# Mutating a minibinder against a bacterial ROK family protein

The surface this binder covers on its target, a bacterial ROK family protein, centres on the final helix and the short tail after it. Nearby lie a second helix, strands from the start of the chain and a loop bearing glutamates. The binder is a helical miniprotein of 63 residues.

Target sequence: MVGVDIGGTKVNAGRVCGENLLDSYLSKIPPDAEHNAQSVIDVVINTIAKVFTSEVEGIGVGIPSVADREKGIVYDVQNIKSWQEIHLKEILEAEFKVPVFIDNDANCFAIGQRLYGKGKQYENFVGITIGTGIGGGIINKGSLLKDSNCGAGEFGMLPYLDGILEDYCSGQFFIKKIGVEDVEILKRARNNNKDAINIYKQFGKHLGVAIKSIMYTLDPEVIIIAGSIISAREFFEKAMWDEIKTFAFTQSAKKIKIEWSETEGDFQVFGAAAVYLDRSSNL

Starting binder: MNLKDLSPAARRELYARLRANDDLSDREAHAFRILSHLAGLSAAEWADRREHMRRWRERRARR

Structure prediction before any mutation:
Amino acid sequence: MVGVDIGGTKVNAGRVCGENLLDSYLSKIPPDAEHNAQSVIDVVINTIAKVFTSEVEGIGVGIPSVADREKGIVYDVQNIKSWQEIHLKEILEAEFKVPVFIDNDANCFAIGQRLYGKGKQYENFVGITIGTGIGGGIINKGSLLKDSNCGAGEFGMLPYLDGILEDYCSGQFFIKKIGVEDVEILKRARNNNKDAINIYKQFGKHLGVAIKSIMYTLDPEVIIIAGSIISAREFFEKAMWDEIKTFAFTQSAKKIKIEWSETEGDFQVFGAAAVYLDRSSNL
Amino acid sequence: MNLKDLSPAARRELYARLRANDDLSDREAHAFRILSHLAGLSAAEWADRREHMRRWRERRARR
């Protein structure tokens, strides 16, 4: 099977057999992406073609936007402005002659955790990715939560303070609220800079509020967290747990598990391929 | 039946049963393909599965 991760700047495709990556190829999103939908489609096709063989039996695609997973249509892809409505499933099925399934990148992460990762033993969990933004995927009774509009797991968009949770619980906090990138704040905190350590304590409190919001709405067994923010975990995790401890239901706060997933670049490809397996496993 | 809800032992047992059938239906061939990714196959088992699926496709193309 092939897994495809369509990011904001890159397309990554991998040919996988079970838990083994056999081949991979990375392409850049073309510089004319804002005005040329076909140029981006051609890059996606060519990237897949680099790893595709006659033995490939299906394709899974992860994309950072709202998708119609039933029809395989993507809408308003933020970093690909020419992709307002693309029938990507139909296009790729016509090209490669195999079944194609598409989902949001955070949902691909959660499904990947359920099949290959730290979510294997859990029936009810939330996967969270924290990078330049925050994404969420919901596993309920061992499967991706059945939603009506492909919009479940958008926790970052919840109203919070003067904005949304994403403004405080992702790389956006450092850019928008601090005015200094997270990589530089991390460097300062590692050098015992008191202000940088306090910035991470603030971040930890905000992340704790986001986790409590998930706990109040979904009551998961575990929350599985991945993304570049994990490298700063030692500076914010205590403040995060101090905030979680304020959860109204003491027993839930004592039982909740947080798992930290150190995802390699290949995990996004496996997460996308896992969408194919997830959607094809019901006979 | 949802193949991802099977225990590891049940996945291996169903894989072995489908592998022993040289004349899989389209539905059985689909189940066999998906199970191959879920059953924890060795490198030798993947090579065998690859050859088995190649022969199955050839037989189907002749019909």

All structures and binding changes described here are computational predictions, not experimental observations. Each trial mutates the best design so far and is compared with it.

## Trial 1: arginine 49 to glutamate

Arg49, in the binder's third helix, forms a salt bridge with the target's Glu57. With glutamate in its place, the design ranks worse and is set aside. The variant cannot be placed on the target with confidence. Reversing the charge probably turns an attraction into a repulsion.

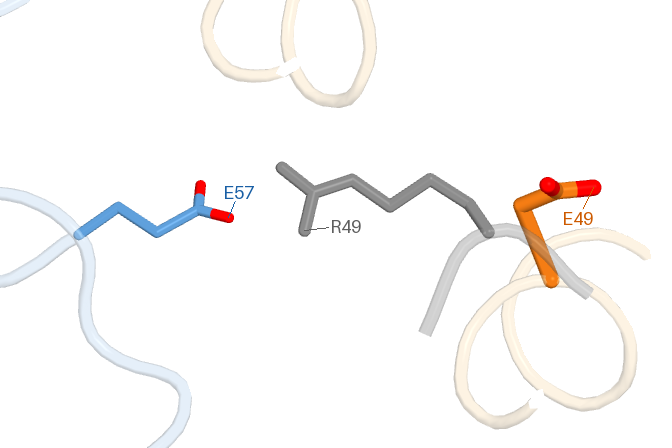
Arginine 49 to glutamate near the target's Glu57, with the variant laid onto the earlier pose (old side chain gray, new one orange, target residues blue). These views use one predicted model apiece and draw its polar contacts as dashes; the text goes by what most predictions agree on, which may be fewer bonds.

## Trial 2: arginine 33 to lysine and arginine 57 to lysine

The binder's Arg33, in its second helix, lies against the target's Glu57 and forms a salt bridge with it. The binder's Arg57, in the third helix, makes no consistent contact. The modelled interface improves, and both lysines are carried forward.

Lys33 still touches Glu57 but without the salt bridge, while Lys57 grazes the target's Ser54. These contacts do not explain the gain, and neither mutation can take the credit alone.

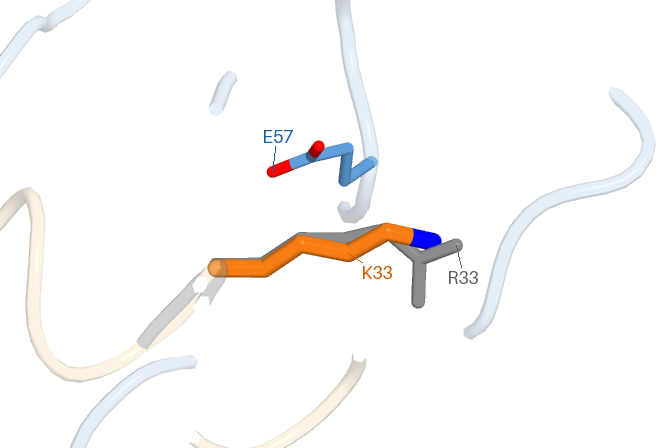
Arginine 33 to lysine, beside the target's Glu57.

## Trial 3: leucine 3 to valine

Leu3, in the binder's opening loop, makes a backbone hydrogen bond with the target's Ser281 and rests against Leu283. Valine ranks worse, so leucine stays.

Val3 keeps both interactions and adds contact with Ser281, but the binder's Lys4 loses touch with the target's Leu115. A shorter side chain that branches close to the backbone may shift the loop.

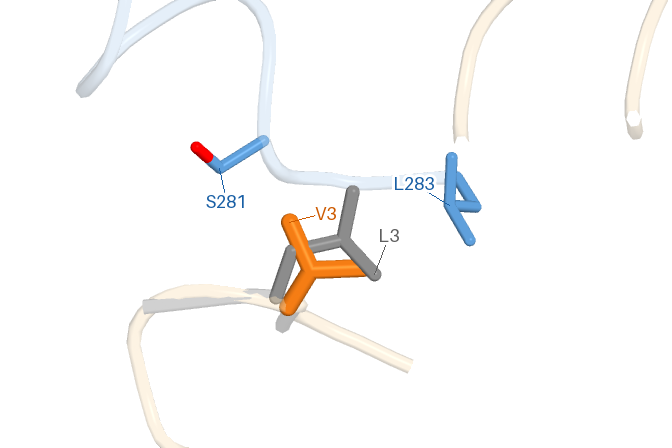
Leucine 3 to valine, with the target's Ser281 and Leu283.

## Trial 4: lysine 4 to arginine and lysine 33 to methionine

The binder's Lys4 touches the target's Leu115 and Ser281, hydrogen bonds to Ser143 and forms a salt bridge with Asp278. Lys33 lies against the target's Glu57. Together the mutations rank worse and are dropped.

No reliable binding arrangement emerges. Arginine's broad tip may fit poorly, or methionine may leave Glu57 short of nearby positive charge, but the trial cannot separate these possibilities.

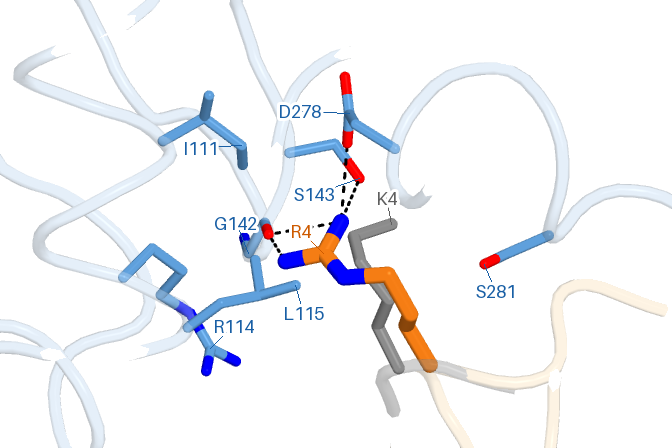
Lysine 4 to arginine, among target residues including Leu115, Ser143, Asp278 and Ser281.

## Trial 5: leucine 3 to isoleucine and aspartate 5 to glutamate

The binder's Leu3 meets the target's Ser281 and Leu283, while Asp5 only brushes Arg114 and Lys141. The modelled interface deteriorates, and neither mutation is kept.

Ile3 preserves leucine's contacts, Glu5 brushes only Lys141, and the binder's Asn2 loses the target's Asn282. Isoleucine branches near the backbone as valine does, which might disturb the loop, though Glu5 could also be responsible.

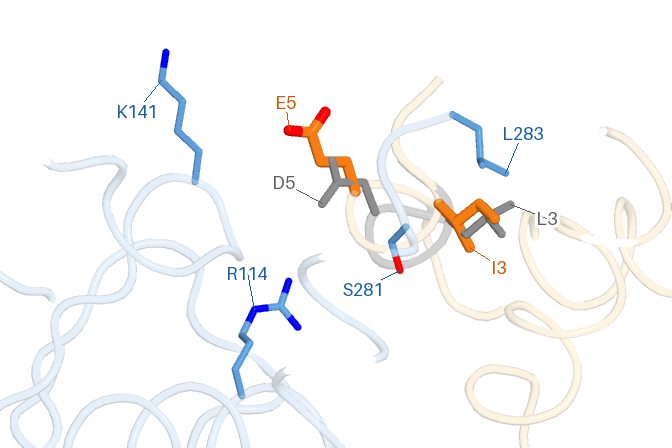
Leucine 3 to isoleucine and aspartate 5 to glutamate, with the target's Arg114, Lys141, Ser281 and Leu283.

## Trial 6: tryptophan 46 to threonine

From the binder's third helix, Trp46 leans on Cys17 in a target strand. The threonine variant ranks far worse and is discarded. Its position on the target is uncertain. Threonine probably cannot replace the broad, largely nonpolar face of the tryptophan ring.

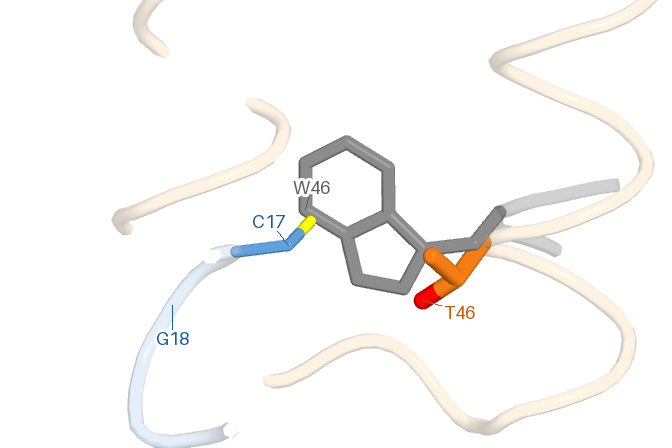
Tryptophan 46 to threonine, near the target's Cys17 and Gly18.

## Trial 7: methionine 1 to asparagine and histidine 30 to methionine

The binder's Met1 shares a backbone hydrogen bond with the target's Leu283. His30, in the second helix, hydrogen bonds to the backbone of the target's Ser280. This pair ranks far worse, so both original residues remain.

The prediction offers no trustworthy placement. Methionine cannot reproduce histidine's hydrogen bond, a plausible cost, but the effect of Asn1 is not isolated.

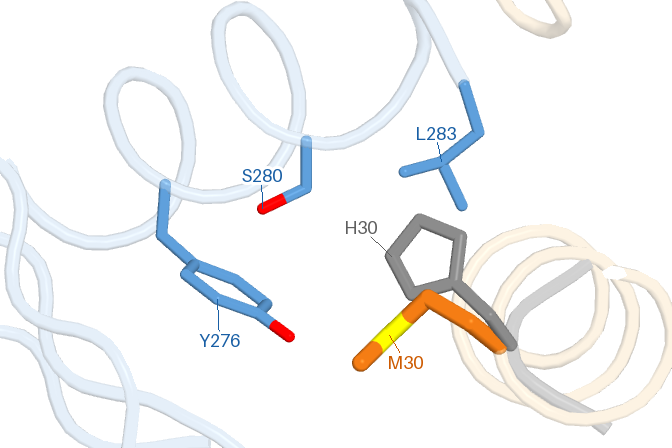
Histidine 30 to methionine, with the target's Tyr276, Ser280 and Leu283.

## Trial 8: alanine 31 to arginine

Ala31, in the binder's second helix, sits against the target's last residue, Leu283. With arginine here the modelled interface deteriorates sharply, and alanine is retained. The binder has no dependable position, perhaps because a long, charged side chain crowds a spot suited to a methyl group.

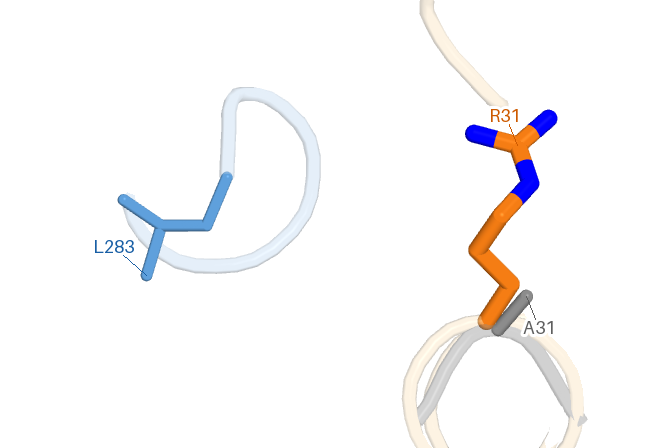
Alanine 31 to arginine, beside the target's Leu283.

## Trial 9: arginine 50 to histidine

Arg50, in the binder's third helix, lies along the target's Glu55 and forms a salt bridge with it. Histidine ranks far better, and this variant becomes the best design so far.

His50 keeps the contact with Glu55 but gives up the salt bridge, so the contacts alone do not account for the gain. A compact ring may settle here more easily than a flexible arginine, and salt bridges exposed to water often contribute little.

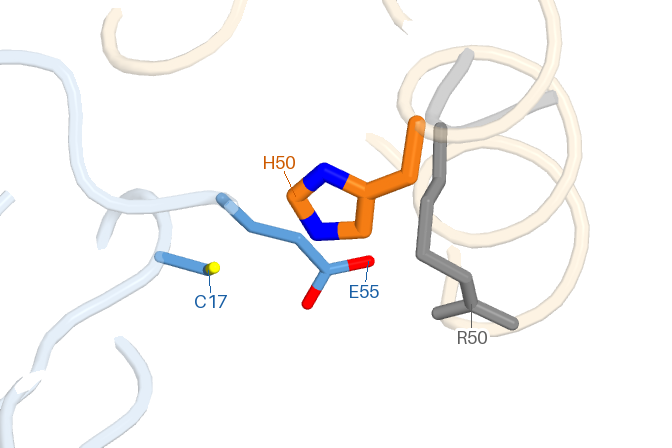
Arginine 50 to histidine, with the target's Cys17 and Glu55.

## Trial 10: tryptophan 46 to tyrosine

The binder's Trp46, resting on the target's Cys17, is exchanged for another aromatic residue. The result ranks far worse, and tryptophan stays.

Tyr46 still touches Cys17, reaches the target's Leu22 and hydrogen bonds to Glu55. The binder's His37 also gains a hydrogen bond to the target's Glu57. These additions do not explain the loss. Taken with threonine, the result suggests that tryptophan's size and shape matter.

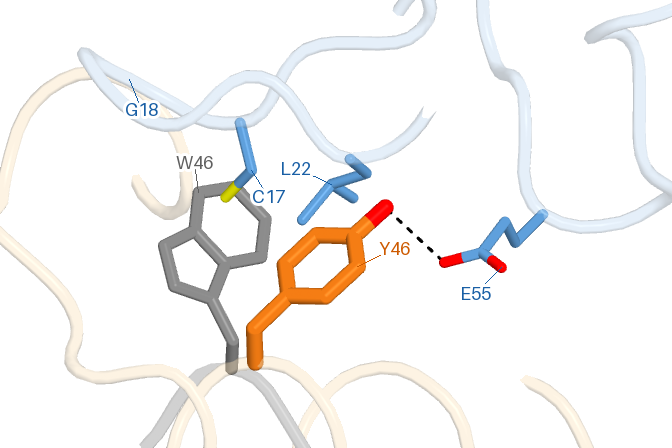
Tryptophan 46 to tyrosine, among the target's Cys17, Gly18, Leu22 and Glu55.

## Trial 11: isoleucine 34 to asparagine

Ile34, in the binder's second helix, nestles against Tyr276, Leu277, Ser280 and Ser281 of the target's final helix. Asparagine brings a large deterioration in the modelled interface and is not kept.

Asn34 hydrogen bonds to both serines and still touches Leu277, but loses Tyr276. Elsewhere, the binder's Asp5 gains a salt bridge with the target's Arg114, while Ala31 parts from Leu283. The new polar interactions apparently cannot repay the loss of hydrophobic packing.

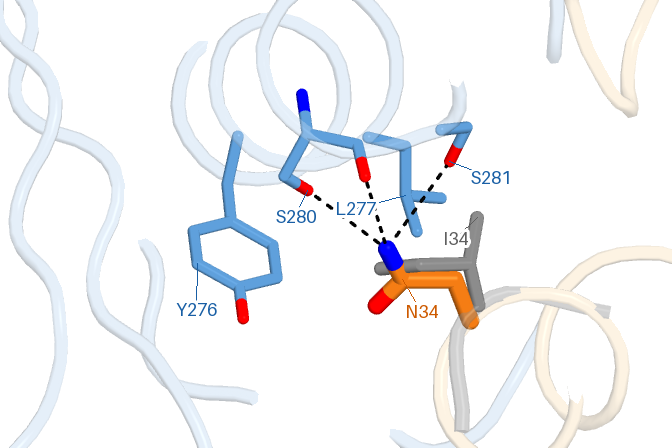
Isoleucine 34 to asparagine, against the target's Tyr276, Leu277, Ser280 and Ser281.

## Trial 12: leucine 3 to phenylalanine and alanine 31 to glycine

The binder's Leu3 and Ala31 both touch the target's Leu283, and Leu3 also bonds to the Ser281 backbone. The double mutant ranks far worse and is left behind.

Phe3 makes no lasting contact, Gly31 scarcely reaches Leu283, and the binder's Met1 loses its backbone bond to that residue. The bulky ring may displace the loop, while glycine removes a methyl group and can destabilize a helix. Either or both could be at work.

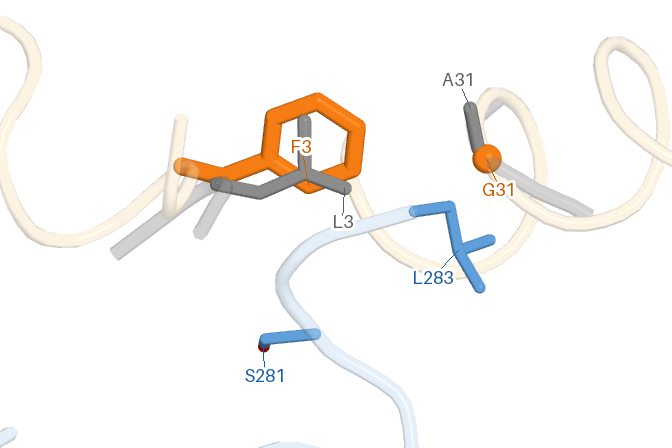
Leucine 3 to phenylalanine and alanine 31 to glycine, with the target's Ser281 and Leu283.

## Trial 13: histidine 37 to methionine

His37, in the binder's second helix, touches the target's Met1 and Leu277 and hydrogen bonds to the backbone of Gly18. The modelled interface deteriorates greatly with methionine, so histidine remains.

Met37 adds contacts with the target's Val16 and Cys17, but the hydrogen bond disappears and the binder's Ile34 loses Tyr276. That bond likely helps position the helix in a way extra nonpolar contact cannot.

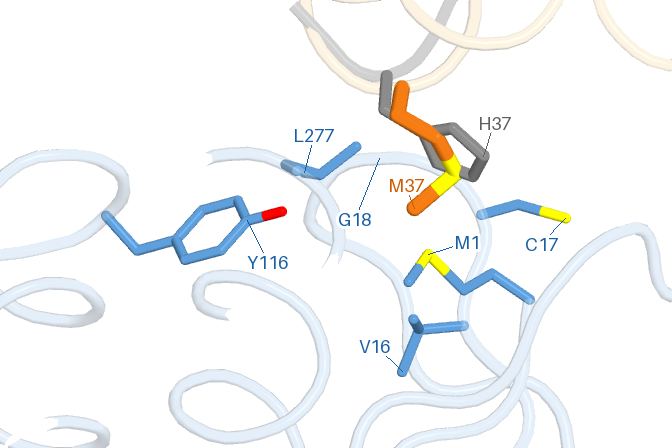
Histidine 37 to methionine, among target residues including Met1, Val16, Cys17, Gly18 and Leu277.

## Trial 14: lysine 4 to leucine

The binder's Lys4 touches the target's Leu115 and Ser281, with a hydrogen bond to Ser143 and a salt bridge to Asp278. Leucine ranks better and is carried forward.

Leu4 gives up both polar links but stays against Leu115, Asp278 and Ser281, and gains a hydrogen bond to the target's Arg114 involving the backbone. The binder's Leu3 also settles against Ser281. Nonpolar packing seems to serve this spot better than a charged tip.

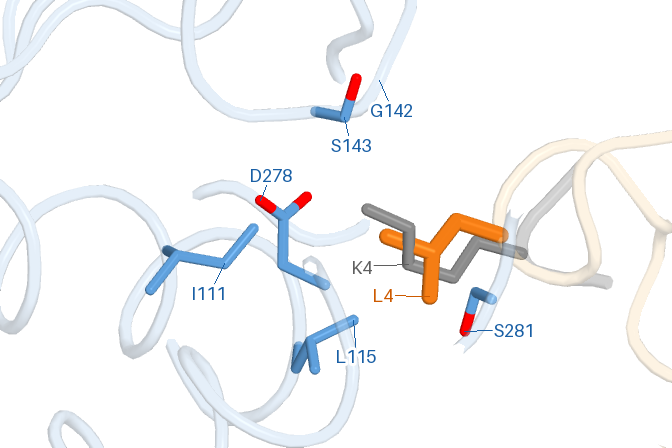
Lysine 4 to leucine, among target residues including Leu115, Ser143, Asp278 and Ser281.

## The resulting design

The best design overall comes from trial 14 and carries Leu4, Lys33, His50 and Lys57. It ranks far better than the start, and its interface is predicted with confidence.

Final binder: MNLLDLSPAARRELYARLRANDDLSDREAHAFKILSHLAGLSAAEWADRHEHMRRWKERRARR

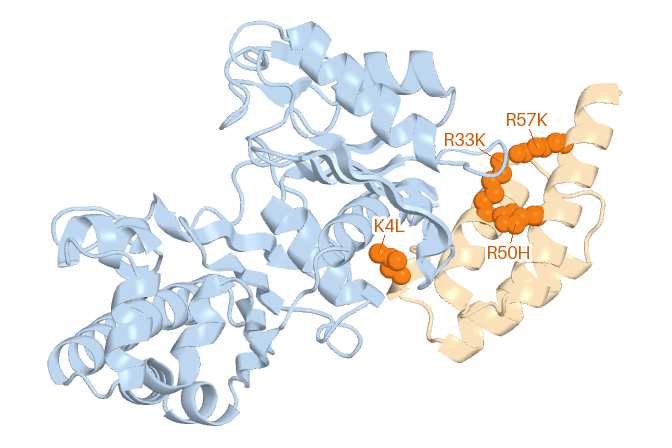
The whole final complex, with the target pale blue, the binder pale orange and side chains that differ from the start as orange spheres.

## What this target wants from a binder

Along the target's final helix and tail, the predictions favor hydrophobic side chains of closely matched size: the binder's Leu3, Leu4, Ala31 and Ile34, with backbone hydrogen bonds from residues 1 and 3 holding the opening loop. They favor Trp46 over the target's Cys17, and His37 bonding to the Gly18 backbone. The binder's His30 may play a similar role at Ser280, though it is never mutated alone.

At the acidic loop, they favor a positive Arg49 facing the target's Glu57 and a compact His50 beside Glu55. The binder's lysines at 33 and 57 are supported only as a pair.

The changes to avoid are a negative charge at binder position 49, a bulky charged residue at 31, a polar one at 34, a smaller one at 46, valine at 3 and loss of the hydrogen bond at 37. Extra contacts are an unreliable guide: designs that add hydrogen bonds can rank far worse, while every improvement here gives up a salt bridge.